Student: The target is a TetR family transcriptional regulator from Pseudomonadota.

Target sequence: MPDALPSVATPLKPQRRKRAETMAETRASLVAAARRAFAERGYAATSMDDFTGEAGFTRGALYHHFGSKQGLLAAVIEQIEAEVGERLRAVSDAAPSPWEGLRRRCRTYLELALVPEIRRIILQDARAVFGDVPQVAQSVAIAALEDAIQGLVAAGTVAPVHAGVTARMLYGAVTEASFWIAEPDGDPAVRLAQSLDGLDRLLGGLLAR

Starting minibinder sequence: SEEEEAEVKRTMADDSPEAREKIFAFLYIRFAFNFFASPGNEKQIENVKRYMSENIGEPFFHYFLKLVRR

Co-folded model of the target and the binder:
């Protein structure tokens, strides 16, 4: 009678996940653990049961904070994008001119395709999960680039090109190169070197004499 | 605001096709801003404000500002 005790199911190890952490600390810990797992195994291959068990969290905690595996991936992407943003901002701030700022940001963006977390999570898995970038979102990126190019034309650094067309072409070149460098079957270091050379040649063609 | 941030986070947790589209648009715009922004980015921030308010919701723009001004 008493030997069929639910107590065997109850006295599992201390419930560290529920009692040791605040909501904010739990969320941050989940994102950090997910980021490592997604980088090491990939999004598709990371089982939520295995991941939460290894990290010391329950599926309930995961779903409470993120709603889904996709929501967790979105949070991981957001964290990585913040770090990339700081990196690209630093590159621009250190540049001796607006031209070098643009050139170095484009080059740094391509170089980031070799960073394992960015390659796997951002350039491979995010696209597989969320699909193609919405055209409306692409228009924001192109408009920002157009504004930068217009400033360079006004300063006389870039020849009097059509800024909108140039922005679309540069956007296409940089984004295509980044995905190509990150492809699973290629040699990313070789592809990066070739892409950087191509990028410099294309950008050089914009310069005023 | 806290209420707007909560709305963004609820959308981030929503598995529907409509939420997925907003999530990816937001994530991509955040990334594109970091990549394509130039020094003196206030005009570019205003462009993001216009886009996000028109296409995915003003709460997303306020959340974006919180993230880029850190």

Tutor: All the structures and binding outcomes we discuss are computed predictions, not measurements.

Student: Round 1 is Y63F, in the binder's fourth helix, where the tyrosine touches and hydrogen-bonds to target E78. What happens?

Tutor: The prediction is about level, so the start remains the working design. Phenylalanine lacks the hydroxyl and loses steady contact, which suggests that this hydrogen bond contributes little.

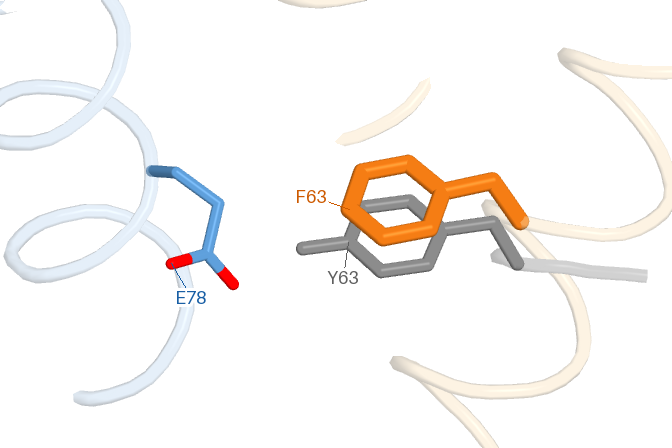
Y63F beside target E78, with the old side chain gray, the new one orange and the target blue. Here and below, any dashes link polar atoms that lie close in one sampled model; the text counts only contacts that most of the models share.

Student: Round 2 is R20M, in helix 2. The arginine lies against target Q70 and F130 and hydrogen-bonds to Q70.

Tutor: The modelled interface holds steady, and R20 stays. Methionine touches both residues without the hydrogen bond, so a long side chain may be enough.

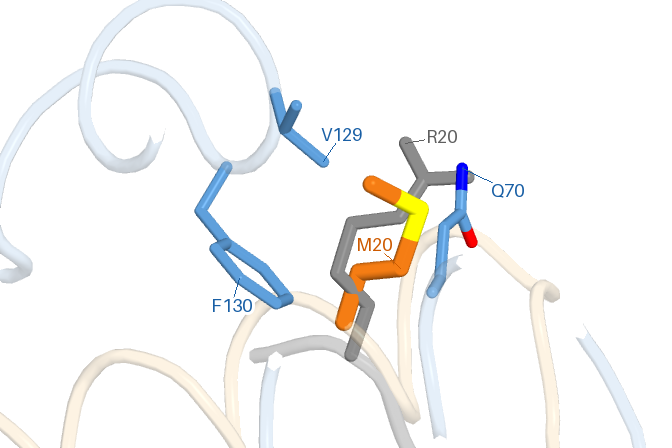
R20M with target Q70, V129 and F130.

Student: What about round 3, F31Q? That helix 2 ring rests on target E81 and Y109.

Tutor: It comes out behind in the prediction and is dropped. Glutamine hydrogen-bonds to both, but no longer packs against Y109. Those bonds probably don't repay the cost of burying a smaller, neutral polar group.

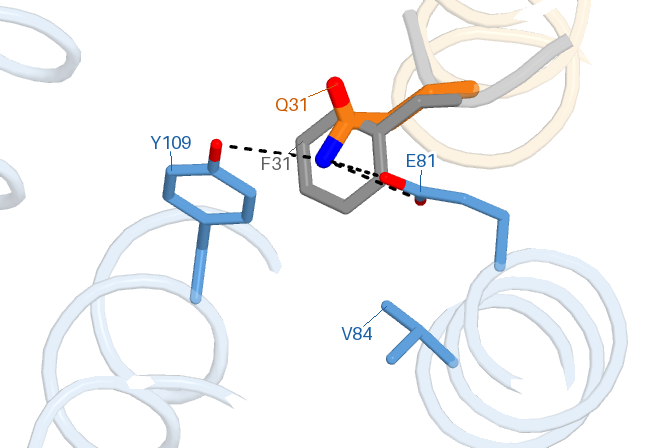
F31Q with target E81, V84 and Y109.

Student: Round 4 is R20L+F24G+F36V+S38A. In helix 2, R20 meets target Q70 and F130, F24 covers F130 and D132 to P134, and F36 touches A141, A144, L145 and Y171. The binder's loop residue S38 has no lasting contact.

Tutor: The prediction hardly moves, and none is kept. L20 retains both neighbours, G24 only grazes F130, V36 holds A144 and L145, and A38 stays free. Binder Y28 also shifts its hydrogen bond from target Y171 to the G131 backbone. Losses and gains may be cancelling.

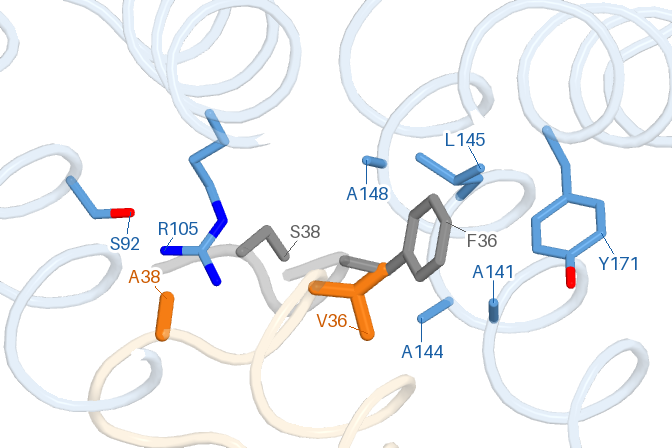
F36V+S38A with target residues including A141, A144, L145 and Y171.

Student: Round 5 is F24K alone, replacing the ring that lies on target F130 and the loop after it.

Tutor: The modelled interface improves greatly, and this becomes the working design. Lysine touches target F130 and G131 and hydrogen-bonds to the D132 backbone. Binder Y28 shifts as in round 4, which brought no net gain, so the likelier explanation is that a flexible, positive donor suits this loop's backbone oxygens.

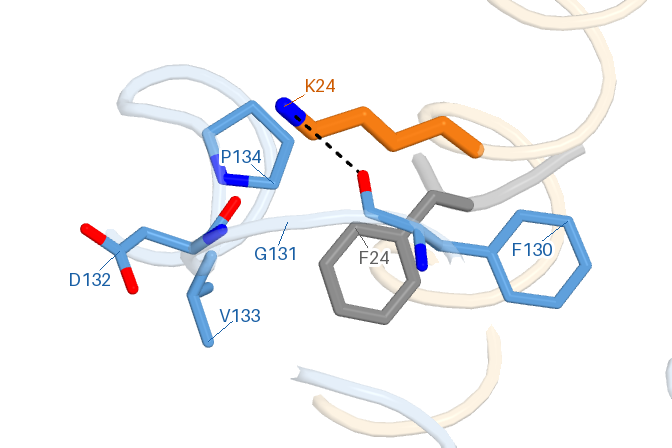
F24K with target F130 through P134.

Student: Round 6 is I29V, in helix 2. The isoleucine currently touches target V136 and A137.

Tutor: This one falls behind in the prediction, so I29 stays. Valine keeps both contacts and adds V140, which doesn't explain the setback. The cause may be indirect, since binder R30 and L67 lose packing against target E78, and binder N34 against E81.

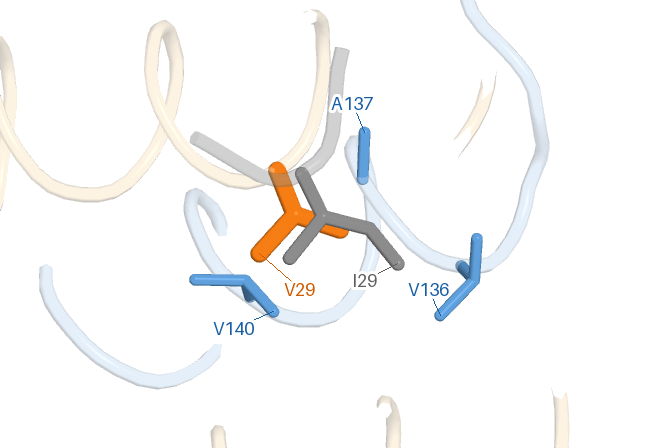
I29V with target V136, A137 and V140.

Student: Round 7 is K24G+R30K+N34S+P39Y. In helix 2, K24 holds the target loop, R30 forms salt bridges with target E78 and E81, and N34 meets E81, G85 and R105. The binder's loop residue P39 rests on target R89.

Tutor: The modelled interface deteriorates sharply, and the set is discarded. G24 loses the loop hydrogen bond, K30 pairs only with E81, S34 keeps just its backbone bond to R105, and Y39 finds no stable partner. With so much lost together, no single mutation can be blamed.

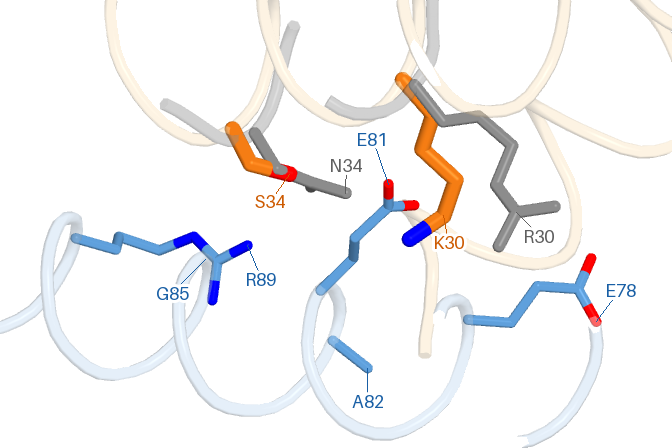
N34S+R30K with target E78, E81, A82, G85 and R89.

Student: How does Y51V fare in round 8? This helix 3 tyrosine lies across target V136, S139 and V140.

Tutor: It comes out ahead in the prediction and joins the working design. Valine gives up S139 but keeps V136 and V140. A compact nonpolar side chain plausibly fits those two valines more easily than a bulky ring.

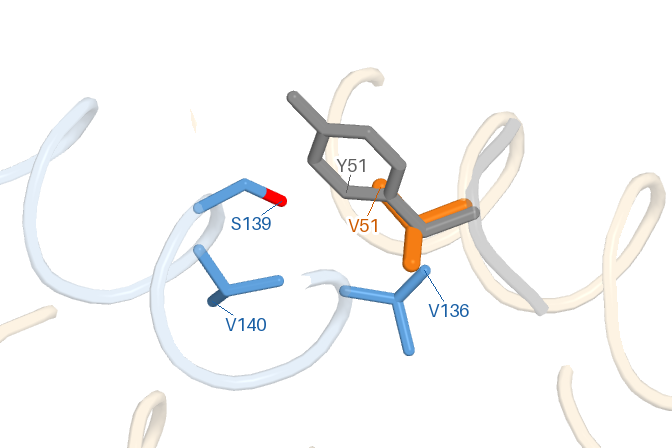
Y51V with target V136, S139 and V140.

Student: Round 9 is R30Y+F31R+F35M+K49R. In helix 2, R30 pairs with target E78 and E81, F31 now touches E81 and I122, and F35 meets V84, L88, R105 and Y109. Binder K49, in helix 3, has no regular partner on the target.

Tutor: The modelled interface improves, and all four are carried forward. Y30 lies on target E78, E81 and A82, while R31 takes over the E81 salt bridge and hydrogen-bonds to the I122 backbone. M35 touches target Y109 and Y171 and keeps the backbone bond to R105, and R49 stays free. The new charge pairing may help, but this round doesn't isolate it.

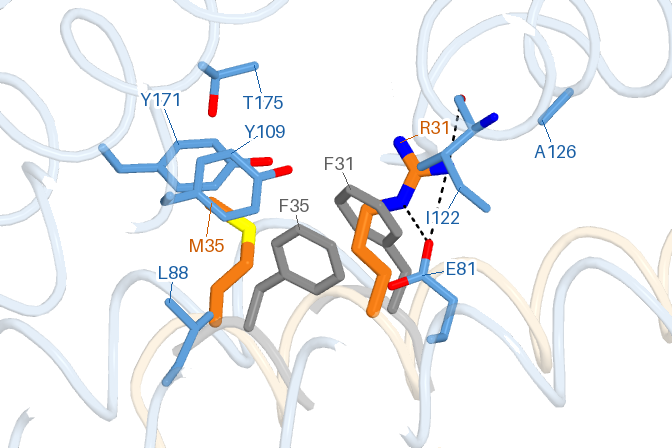
F35M+F31R with target residues including E81, Y109, I122 and Y171.

Student: Round 10 is L67K, where a helix 4 leucine leans on target E78.

Tutor: The two finish about even in the prediction, so L67 stays. Lysine keeps the contact and adds a salt bridge to E78, perhaps gaining no more than it costs to pull both charges away from water.

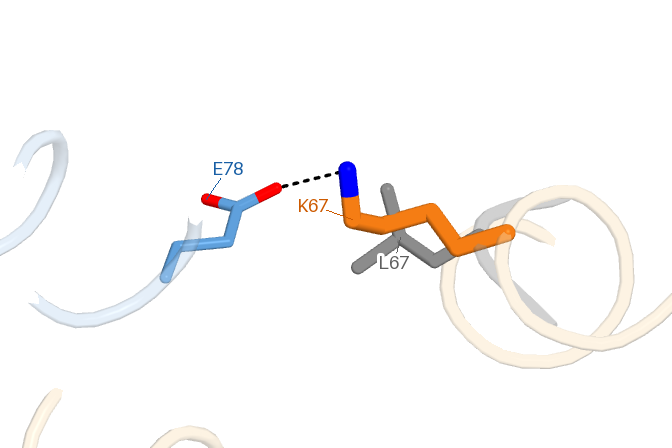
L67K with target E78.

Student: And round 11, D14S? This aspartate, in the binder's first loop, only brushes target Q70.

Tutor: There is no real change in the prediction, and it isn't kept. Serine brushes Q70 just as lightly, so the position seems peripheral.

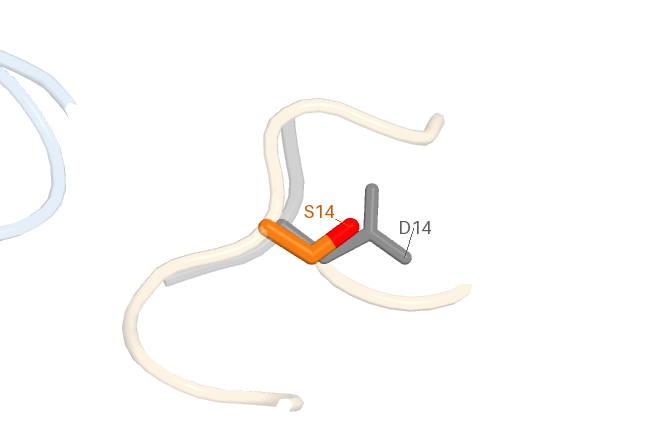
D14S, with no target residue near enough to draw.

Student: Round 12 is Y30V, removing the helix 2 ring from target E78, E81 and A82.

Tutor: The modelled interface is about as good as before, and Y30 remains. Valine scarcely reaches E81, while binder K24, A32 and F33 pick up contacts elsewhere. The ring therefore seems unnecessary for keeping round 9's gain.

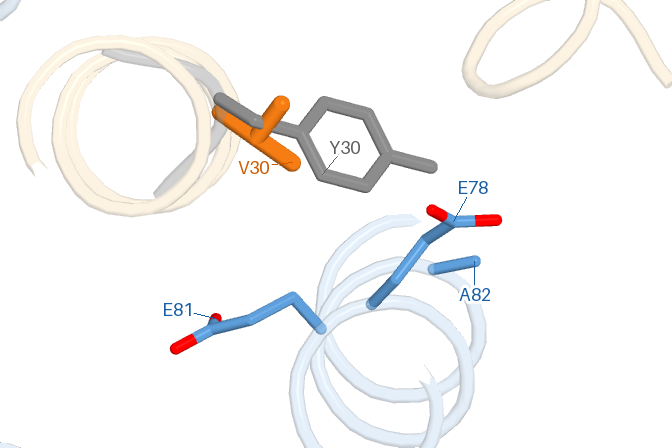
Y30V with target E78, E81 and A82.

Student: Round 13 is N47F. This helix 3 asparagine skims target S139, V140 and A143.

Tutor: It draws level in the prediction and is left out. Phenylalanine settles against all three, but that fuller contact brings no evident benefit.

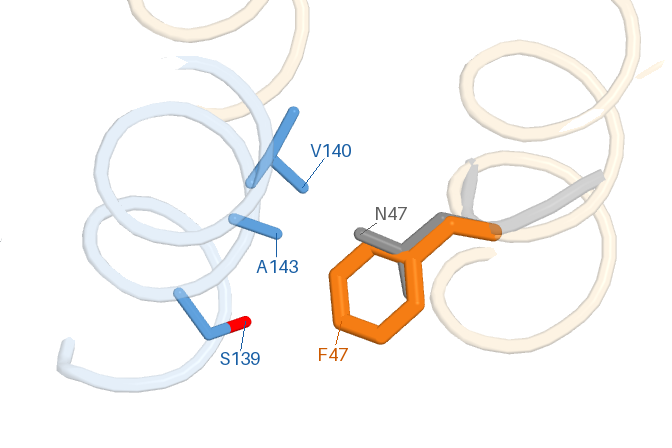
N47F with target S139, V140 and A143.

Student: Round 14 is K24R, back in helix 2. The lysine touches target F130 and G131 and now hydrogen-bonds to the backbones of F130 and D132.

Tutor: The modelled interface neither improves nor deteriorates appreciably, so K24 stays. Arginine makes the same backbone bonds and touches F130 and P134. That supports the idea that this loop suits a long, positive donor.

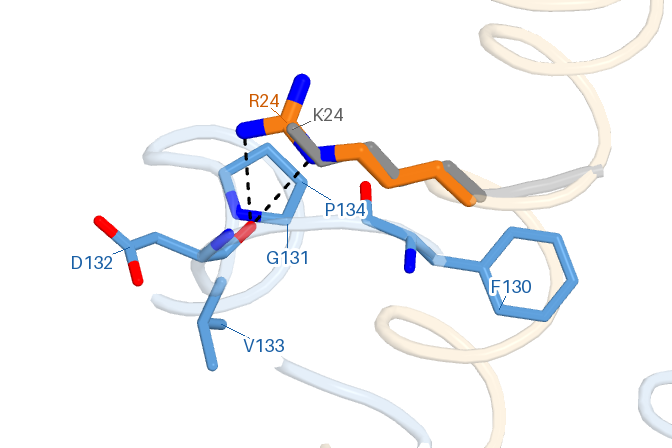
K24R with target F130 through P134.

Student: Round 15 is D15Q+R31F+V48W+V51I. The binder's loop residue D15 hydrogen-bonds to target S68, and R31 in helix 2 holds E81 and I122. In helix 3, V48 grazes target V140, and V51 sits on V136 and V140.

Tutor: It comes out far behind in the prediction and is dropped. The binder can't be placed reliably, so its new contacts are unknown. Losing the salt bridge or crowding helix 3 could contribute, but phenylalanine at 31 is tolerated in earlier designs, and the causes can't be separated.

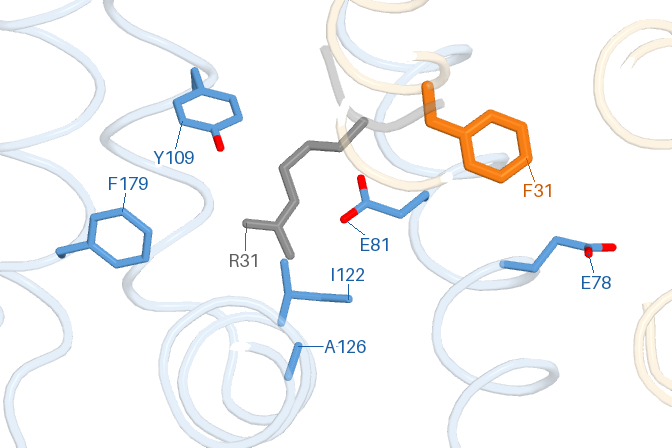
R31F, with the variant overlaid on the earlier design's pose, near target residues including E81, Y109 and I122.

Student: Round 16 is D14K, reversing the charge of the loop residue that brushes target Q70.

Tutor: The prediction stays essentially level, and D14 is retained. Lysine makes no lasting contact, and binder D15 loses its hydrogen bond to target S68, so that bond looks dispensable.

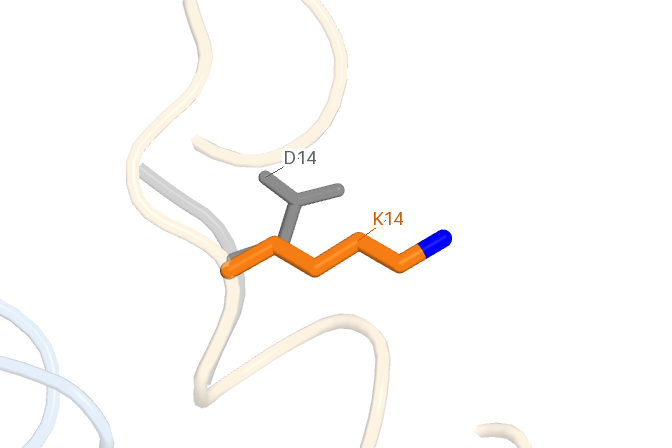
D14K, with no target residue close enough to show.

Student: Which design is best overall?

Tutor: The working design from round 9, carrying F24K+R30Y+F31R+F35M+K49R+Y51V. It comes out far ahead of the start in the prediction, with a confidently modelled interface.

Its sequence: SEEEEAEVKRTMADDSPEAREKIKAFLYIYRAFNMFASPGNEKQIENVRRVMSENIGEPFFHYFLKLVRR

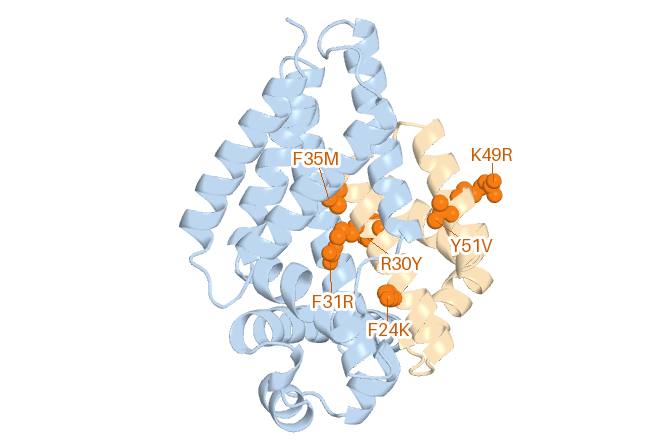
The whole final complex, with the target pale blue, the binder pale orange and side chains that differ from the start as orange spheres.

Student: So what does this target want from a binder?

Tutor: The predictions favor an interface carried by helix 2, with support from helix 3. The clearest preference is for lysine or arginine at binder position 24, reaching the target backbone at F130 and D132. Facing the nonpolar patch of target V136, A137 and V140, they favor isoleucine over valine at 29 and valine over tyrosine at 51. Arginine at 31, against target E81, and methionine at 35, against Y109 and Y171, are favored only as part of a group. Binder L27 and Y28 also make broad contact, though neither is varied.

The predictions argue against glutamine at 31 and against the combinations in rounds 7 and 15. They are largely indifferent to the single mutations tried at 14, 20, 30, 47, 63 and 67, even those that add a salt bridge or more packing.